The starting design was a helical minibinder of 76 residues, modelled against a molecular chaperone from an unclassified Lachnospiraceae bacterium, possibly just one domain of that protein. Its first and third helices lay against a largely helical face of the target. All structures here, and all gains, losses and ties, were computed rather than measured.

Target sequence: MEDIRTQQIEAVEVLKDYNERLVRSMKNIIPELEGDRKKDTDKFLDEIIKGINWEIGILNGTMELINEGEERVKKEEINGSILKLSKALEGKQDHEIATSLKETLPVFENFGKVAEEVLKLVK

Starting binder sequence: MPPDDEEREEIREAFVEAPARYLLRRARGNPEKRREIAEAVREYEEAKRRAGSPRAQYLAYRAVVAALERLLEELR

Predicted starting complex, target first:
Amino acid sequence: MEDIRTQQIEAVEVLKDYNERLVRSMKNIIPELEGDRKKDTDKFLDEIIKGINWEIGILNGTMELINEGEERVKKEEINGSILKLSKALEGKQDHEIATSLKETLPVFENFGKVAEEVLKLVK
Amino acid sequence: MPPDDEEREEIREAFVEAPARYLLRRARGNPEKRREIAEAVREYEEAKRRAGSPRAQYLAYRAVVAALERLLEELR
Repeated sequence: MEDIRTQQIEAVEVLKDYNERLVRSMKNIIPELEGDRKKDTDKFLDEIIKGINWEIGILNGTMELINEGEERVKKEEINGSILKLSKALEGKQDHEIATSLKETLPVFENFGKVAEEVLKLVK
Repeated sequence: MPPDDEEREEIREAFVEAPARYLLRRARGNPEKRREIAEAVREYEEAKRRAGSPRAQYLAYRAVVAALERLLEELR
């Protein structure tokens, strides 16, 4: 028998691990976009954007557990961050993208804190 | 001076490993889907090993990320 709650707990464990790496990647690329560009900065940015989309997918798949008992994550926060970042990417200006990532970073740091909090509550 | 290339490679591998682990847990009880996920990762590892250039490695990475995104959509 498949226990939905157990599946969501395991998915939140993956979310916490993934989020740590994604947040670190955002912190690493910001100075590159602000002037310290490397040969593969464009490729790294593409990877980070795909990673952001993937984390959002995990969040959407675990929203019920994450918000059990109290609202910890709002879809509006997720969608707002994505929209701002998407607009900056269309402009293709490094400084605008870096600024958008700086605004996105604390939102994603909070997702990691929420994942950690949820795991403590269910263990 | 931080060794950026090593850390960036660790981050890239995590962008494959963690999504694959998540999908395998989502596909518990679906052996057909679990085989598809494992095959996508295996194909990536083989393509990465055979890659003769950083561009070829990057293309293999993009392919596996796209495959994992498609597999996630199928598990909705």

Along the binder's first helix, Arg8 and Arg12 faced acidic target residues, while Ile11, Phe15 and Tyr22 met nonpolar surface. The third helix contributed Tyr58 and Tyr61. Every substitution below was made in the binder, and each variant was compared with the parent sequence, the best design up to that point.

## Variant 1

The Arg8Leu + Arg25Lys variant was predicted to bind more weakly than the parent sequence. Arg8 had formed salt bridges with the target's Glu32 and Asp40, which leucine cannot do. Arg25 had paired with target Glu13, and lysine keeps that charge with less reach. The variant could not be placed reliably, so its own contacts were unknown.

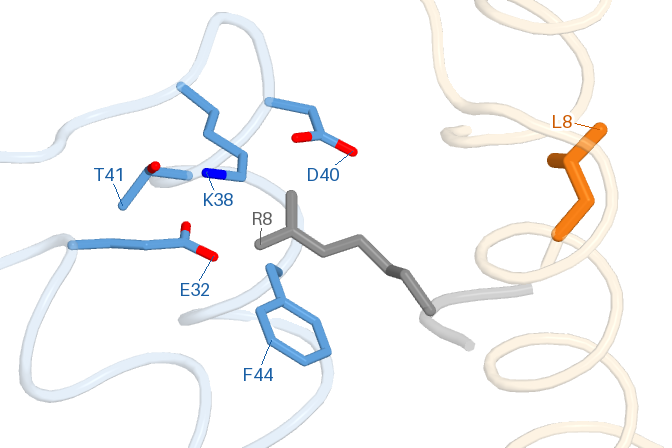
Arg8Leu overlaid on the parent pose near target Glu32, Asp40 and Phe44, with the old side chain gray, the new one orange and target residues blue. The close-ups each come from a single predicted structure, whose polar contacts are dashed; a bond that most other predictions lack is treated as absent in the text.

## Variant 2

Arg8Met + Phe15Tyr worsened predicted binding and left the pose uncertain. Methionine is long and flexible like arginine, but uncharged. Phe15 had rested against the target's Tyr18, Leu22 and Glu47, where an added hydroxyl may have been hard to accommodate.

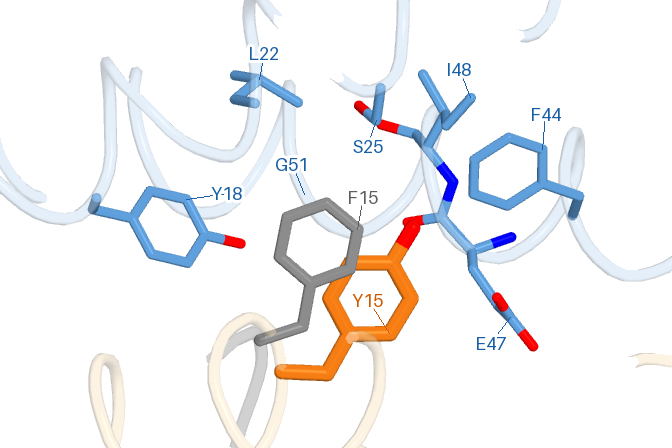
Phe15Tyr overlaid on the parent pose, with target Tyr18, Leu22 and Glu47.

## Variant 3

With Arg12Met + Ala18Asp, the binder was expected to hold the target less firmly. Arg12 had bridged the target's Asp40 and Glu47, and Ala18 had sat against target Tyr18. No dependable pose emerged, but removing a paired charge or pressing a new one against a ring could each be costly.

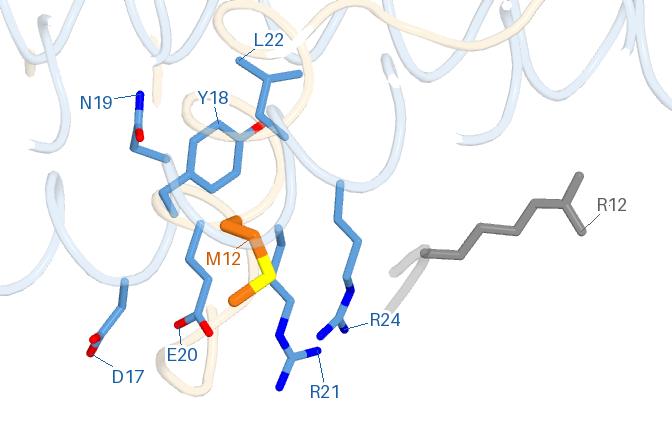
Arg12Met overlaid on the parent pose, with target Asp17, Tyr18 and Arg21 drawn.

## Variant 4

The modelled interface after Glu7Val + Arg8Gln + Glu10Lys + Tyr58Glu was far less stable, with no settled pose. Neutral replacements gave up Glu7's salt bridge to target Arg24 and those of Arg8. Lys10 put positive charge near the target's Arg21 and Arg24, while Glu58 put negative charge where tyrosine had hydrogen-bonded to target Asp46. Repulsion may have compounded the losses.

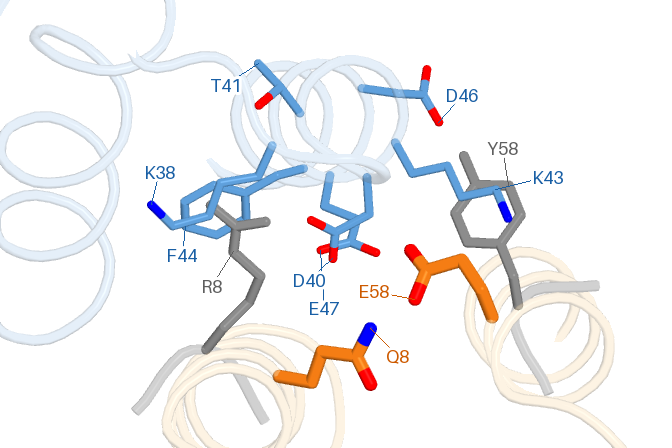
Arg8Gln and Tyr58Glu overlaid on the parent pose, with target Asp40, Lys43 and Asp46.

## Variant 5

For Phe15Leu + Tyr58Phe, computed binding was weaker than the parent's. Leucine offers less surface than the ring that had met target Tyr18 and Leu22, and Phe58 lacks the hydroxyl for bonding to target Asp46. Without a trustworthy pose, neither explanation could be checked.

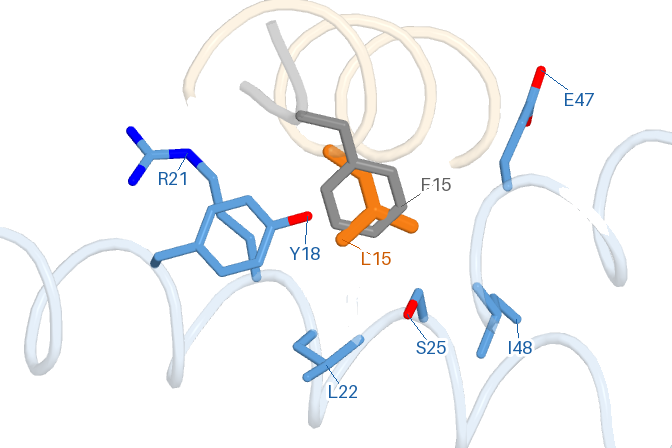
Phe15Leu among target Tyr18, Leu22 and Glu47.

## Variant 6

Arg8Trp + Glu10Asp sharply reduced predicted binding, and the binder found no clear position. Tryptophan put a bulky neutral ring where arginine had paired with target acids and leaned on target Phe44. Glu10 had only grazed the target's Arg21 and Arg24, so shortening it seemed the milder change.

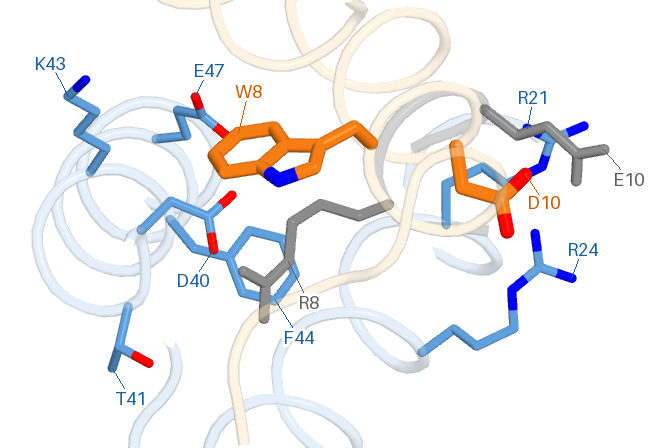
Arg8Trp and Glu10Asp overlaid on the parent pose, with target Arg21, Arg24, Asp40 and Phe44.

## Variant 7

With Ile11Tyr + Tyr58Val, the binder's modelled hold loosened and its placement became doubtful. Ile11 had fitted against the target's Ser25 and Phe44, perhaps too snugly to allow tyrosine. Valine at 58 would struggle to replace the ring that had lain on target Lys43.

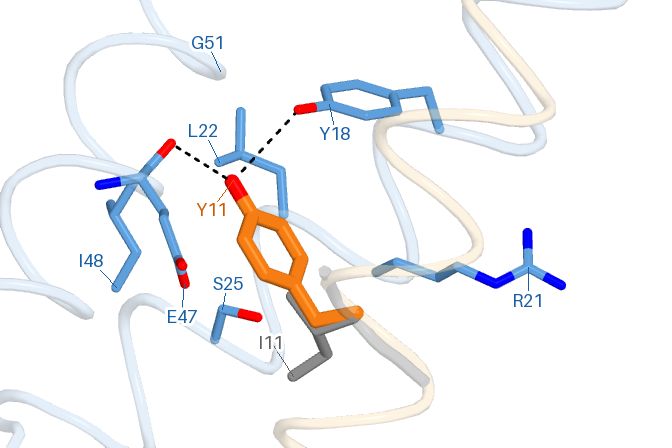
Ile11Tyr with target Tyr18, Leu22 and Ser25.

## Variant 8

After Tyr61Gln + Leu68Val, the interface was predicted to be much less stable. Tyr61 had packed against target Glu47, whereas Leu68 had just brushed target Trp54. Both substitutions removed nonpolar surface from the third helix, a possible cause, though no reliable pose was available.

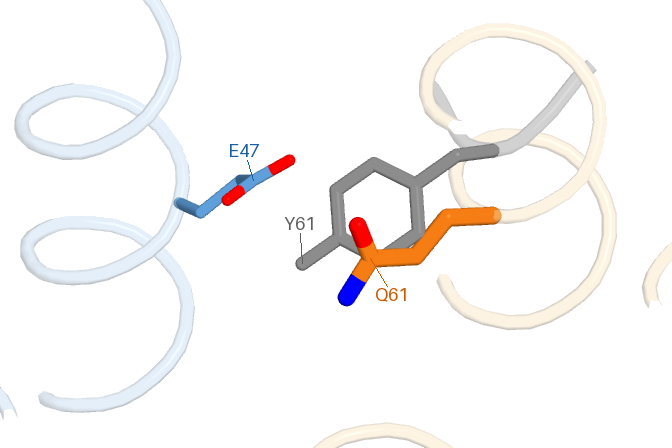
Tyr61Gln beside target Glu47.

## Variant 9

The Glu7Asp + Ile37Val + Ala47Gly + Arg62Lys variant was predicted to bind more strongly than the parent sequence. The shorter Asp7 kept the salt bridge to target Arg24, packed against it and added a hydrogen bond to target Asn28. Binder Glu10 also paired with Arg24. Arg62 had sat close to the target's like-charged Lys50, while Lys62 made no lasting contact, possibly easing repulsion.

Positions 37 and 47, in the second helix, had no steady target contact before or after, and Tyr58 lost its hydrogen bond to target Asp46. No substitution could be credited alone, and all four were carried forward.

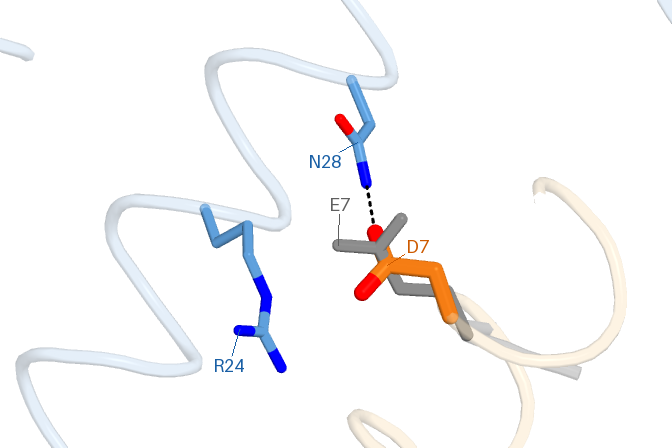
Glu7Asp with target Arg24 and Asn28.

## Variant 10

Glu10Asp + Tyr61Trp left predicted binding about the same. Asp10 fell short of the salt bridges Glu10 now made with the target's Arg21 and Arg24. Trp61, however, extended its packing from target Glu47 to Lys50, and Tyr58 regained its hydrogen bond. Gains and losses may have cancelled, and the parent was retained.

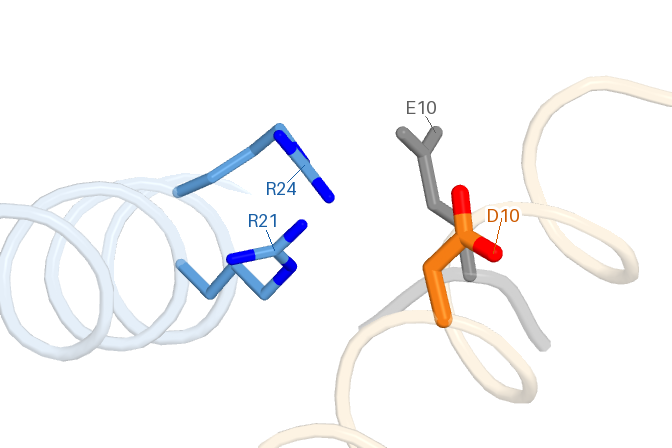
Glu10Asp with target Arg21 and Arg24.

## Variant 11

With Glu10Asp + Arg12Met, the binder was expected to grip less firmly, and its pose was unresolved. Asp10 had just been tolerated, which cast suspicion on losing Arg12's bridges to target Asp40 and Glu47. However, this variant also lacked any compensation from Trp61.

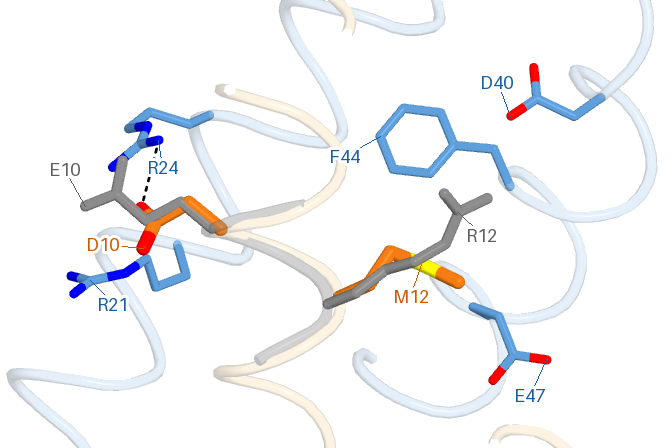
Arg12Met and Glu10Asp with target Arg21, Arg24, Asp40 and Glu47.

## Variant 12

The computed interface after Arg12Phe + Glu69Val was far less stable, with no convincing placement. Phenylalanine cannot replace arginine's charge beside target Asp40 and Glu47. Glu69 had only skimmed target Lys50, though valine there also removed a complementary charge and suits helices poorly.

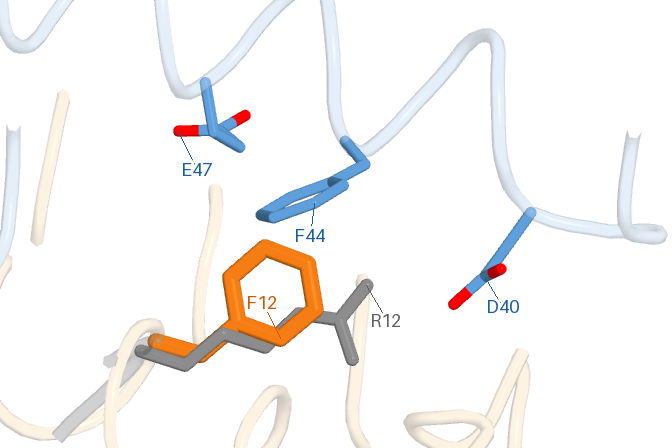
Arg12Phe with target Asp40, Phe44 and Glu47.

## Variant 13

For Pro54Leu + Arg55Glu, predicted binding was stronger than the parent's. Arg55 had stood near the target's positive Lys43, and Glu55 turned that mismatch into a salt bridge. Tyr58's hydrogen bond to target Asp46 also returned. Neither residue at 54 touched the target steadily, although replacing proline could have adjusted the third helix. The charge reversal offered the clearer explanation, but was not tested alone. Both substitutions entered the parent sequence.

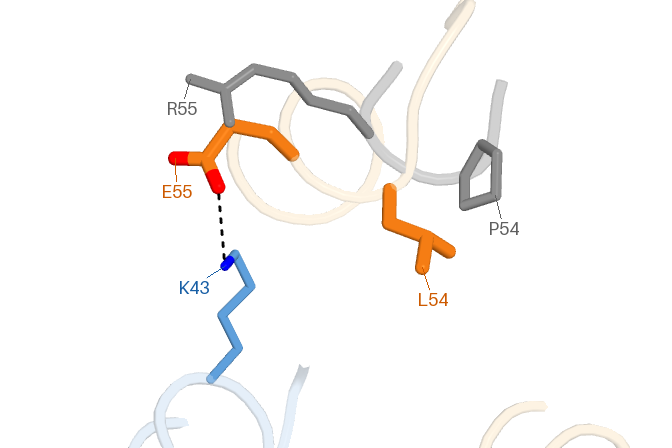
Arg55Glu and Pro54Leu with target Lys43.

## Variant 14

Arg8Lys + Phe15Asp + Arg26Ala + Arg28Ala greatly worsened predicted binding and gave no credible pose. Asp15 put a charge in place of a well-packed ring, and Ala28 gave up a loop's salt bridges to target Glu2 and Glu10. Arg26 had hardly met target Gln7. Amid these changes, whether lysine could serve at 8 remained open.

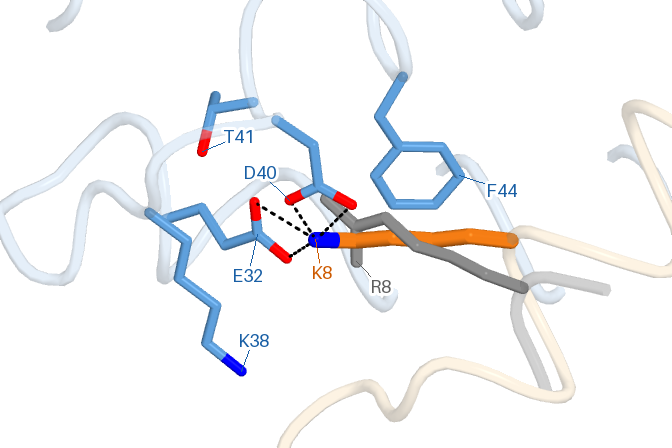
Arg8Lys with target Glu32, Asp40 and Phe44.

## Variant 15

With Arg8Asn + Arg21His + Tyr61His + Arg76Ala, the modelled hold was much weaker and the pose ambiguous. Asparagine and histidine, shorter and mostly uncharged, were unlikely to preserve Arg8's salt bridges or Arg21's bridge to target Asp17. His61 offered target Glu47 a smaller ring, while Arg76 had made no steady contact.

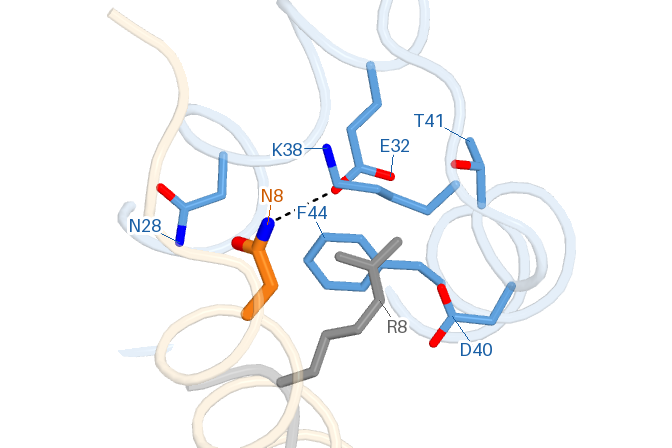
Arg8Asn with target Asn28, Glu32 and Asp40.

## Variant 16

After Arg8Met + Glu10Arg + Tyr61Lys + Leu72Phe, the predicted interface was far less stable and could not be defined with confidence. Met8 again removed a paired charge, and Arg10 would face the target's own Arg21 and Arg24. Position 61 lost its ring, while 72 gained bulk beside target Trp54. Any of these could have contributed.

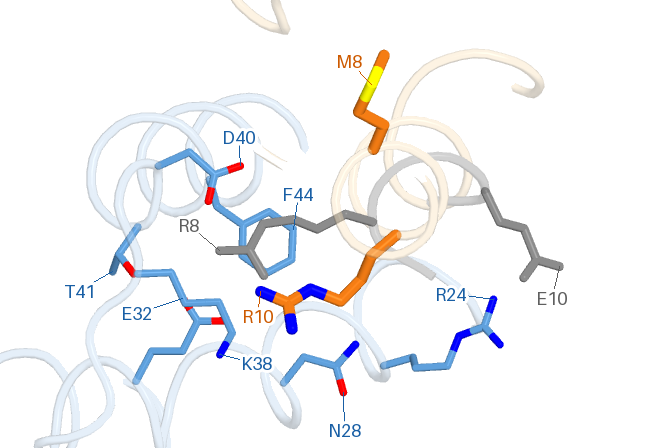
Arg8Met and Glu10Arg overlaid on the parent pose, with target Arg24, Glu32 and Asp40.

## Variant 17

The Asp4Thr + Tyr22Phe variant was computed to bind more weakly than the parent sequence. Thr4 lost the salt bridge to target Lys38. Tyr22 had spanned the target's Ala11, Val14, Trp54 and Ile58, but Phe22 kept only Ile58. The hydroxyl may have helped seat the ring, though the lost charge could also explain the decline.

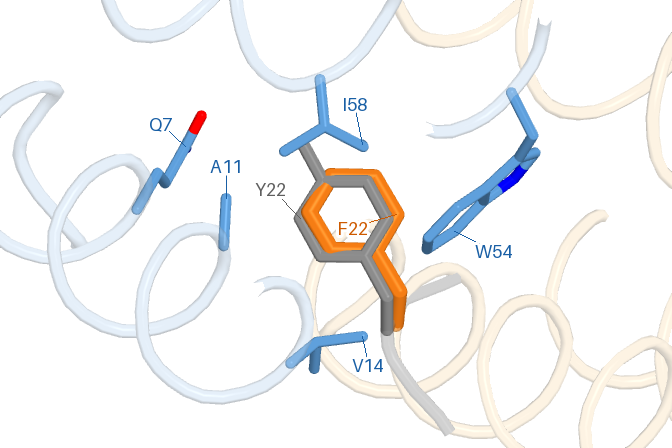
Tyr22Phe with target Ala11, Val14, Trp54 and Ile58.

## Variant 18

Arg25Asn + Ala38Leu improved predicted binding by a large margin. Arg25 had lain on target Glu10 and paired with Glu13. The shorter Asn25 instead nestled against target Gln7 and hydrogen-bonded to its backbone. Leu38, like the alanine before it, made no steady target contact, so any benefit was presumably within the binder.

Packing shifted elsewhere too. The binder's Phe15, Arg21 and Leu23 gained contact with the target's Gly51, Val14 and Trp54, respectively. Binder Pro19 left target Tyr18, and Tyr22 left Val14 and Trp54. The pair may have reseated the first helix, and both substitutions were kept.

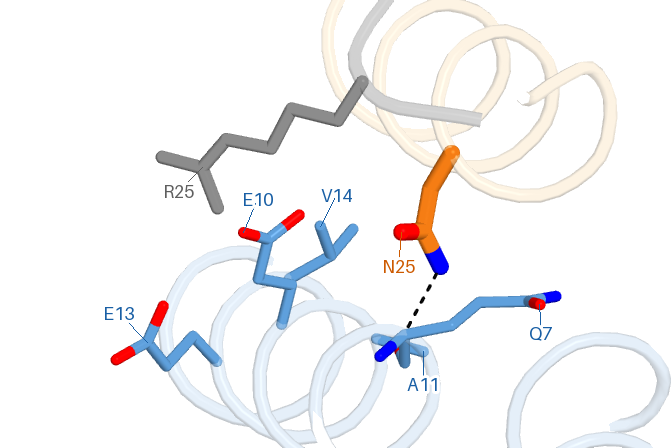
Arg25Asn with target Gln7, Glu10 and Glu13.

## Variant 19

With Asp4Glu + Ala14Met + Asn25Ser + Tyr61Thr, the binder was expected to hold the target far less firmly. Position 4 remained marginal beside target Lys38, and Met14 spread from target Arg21 onto Asp17 and Tyr18. Ser25 kept the backbone bond to target Gln7 and added a bond to Glu10, but lost asparagine's packing. Thr61 scarcely reached target Glu47, whereas tyrosine had bonded to its backbone and packed on both it and Lys50. That was the most visible loss, although crowding by Met14 remained possible.

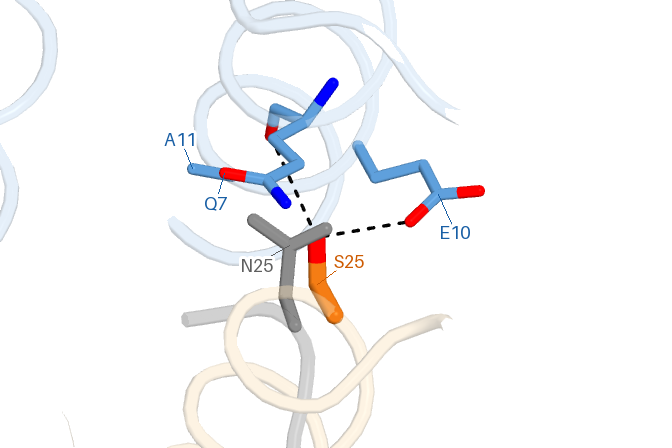
Asn25Ser with target Gln7, Glu10 and Ala11.

## The resulting design

Variant 18 was the best overall, with a confidently modelled interface and far stronger predicted binding than the starting design. It carried Glu7Asp + Arg25Asn + Ile37Val + Ala38Leu + Ala47Gly + Pro54Leu + Arg55Glu + Arg62Lys.

Final binder sequence: MPPDDEDREEIREAFVEAPARYLLNRARGNPEKRREVLEAVREYEEGKRRAGSLEAQYLAYKAVVAALERLLEELR

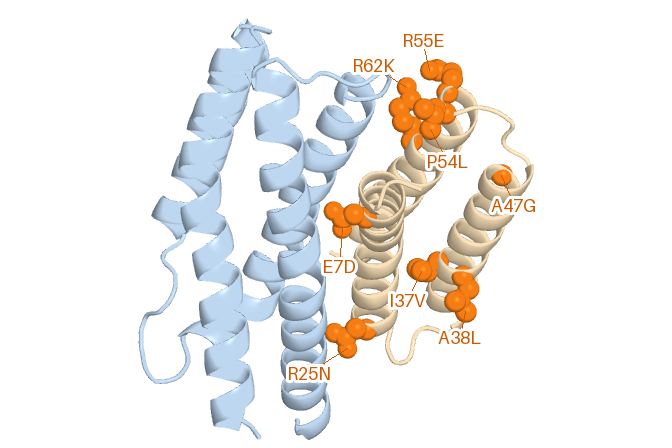
The whole final complex, with the target pale blue, the binder pale orange and side chains that differ from the start as orange spheres.

## What this target wants

The predictions favored charges matched to each patch of the target. That meant arginines at binder positions 8 and 12 for the target's Glu32, Asp40 and Glu47, and at 21 for its Asp17. It also meant acids at 7 and 10 for the target's Arg24 and Arg21, and at 55 for its Lys43. A compact asparagine at 25 suited target Gln7.

For packing, they favored binder Ile11 against target Phe44, Phe15 against target Tyr18, and tyrosines at 22 and 58. Position 61 appeared to need a large aromatic, tyrosine or possibly tryptophan. Binder Pro19, Leu23, Leu68 and Leu72 supplied nonpolar surface around target Trp54.

The predictions argued against replacing Arg8, Arg12 or Phe15, shrinking the ring at 61, or facing the target's basic residues with positive charge. Because substitutions always came in groups, these preferences remain inferences about individual positions.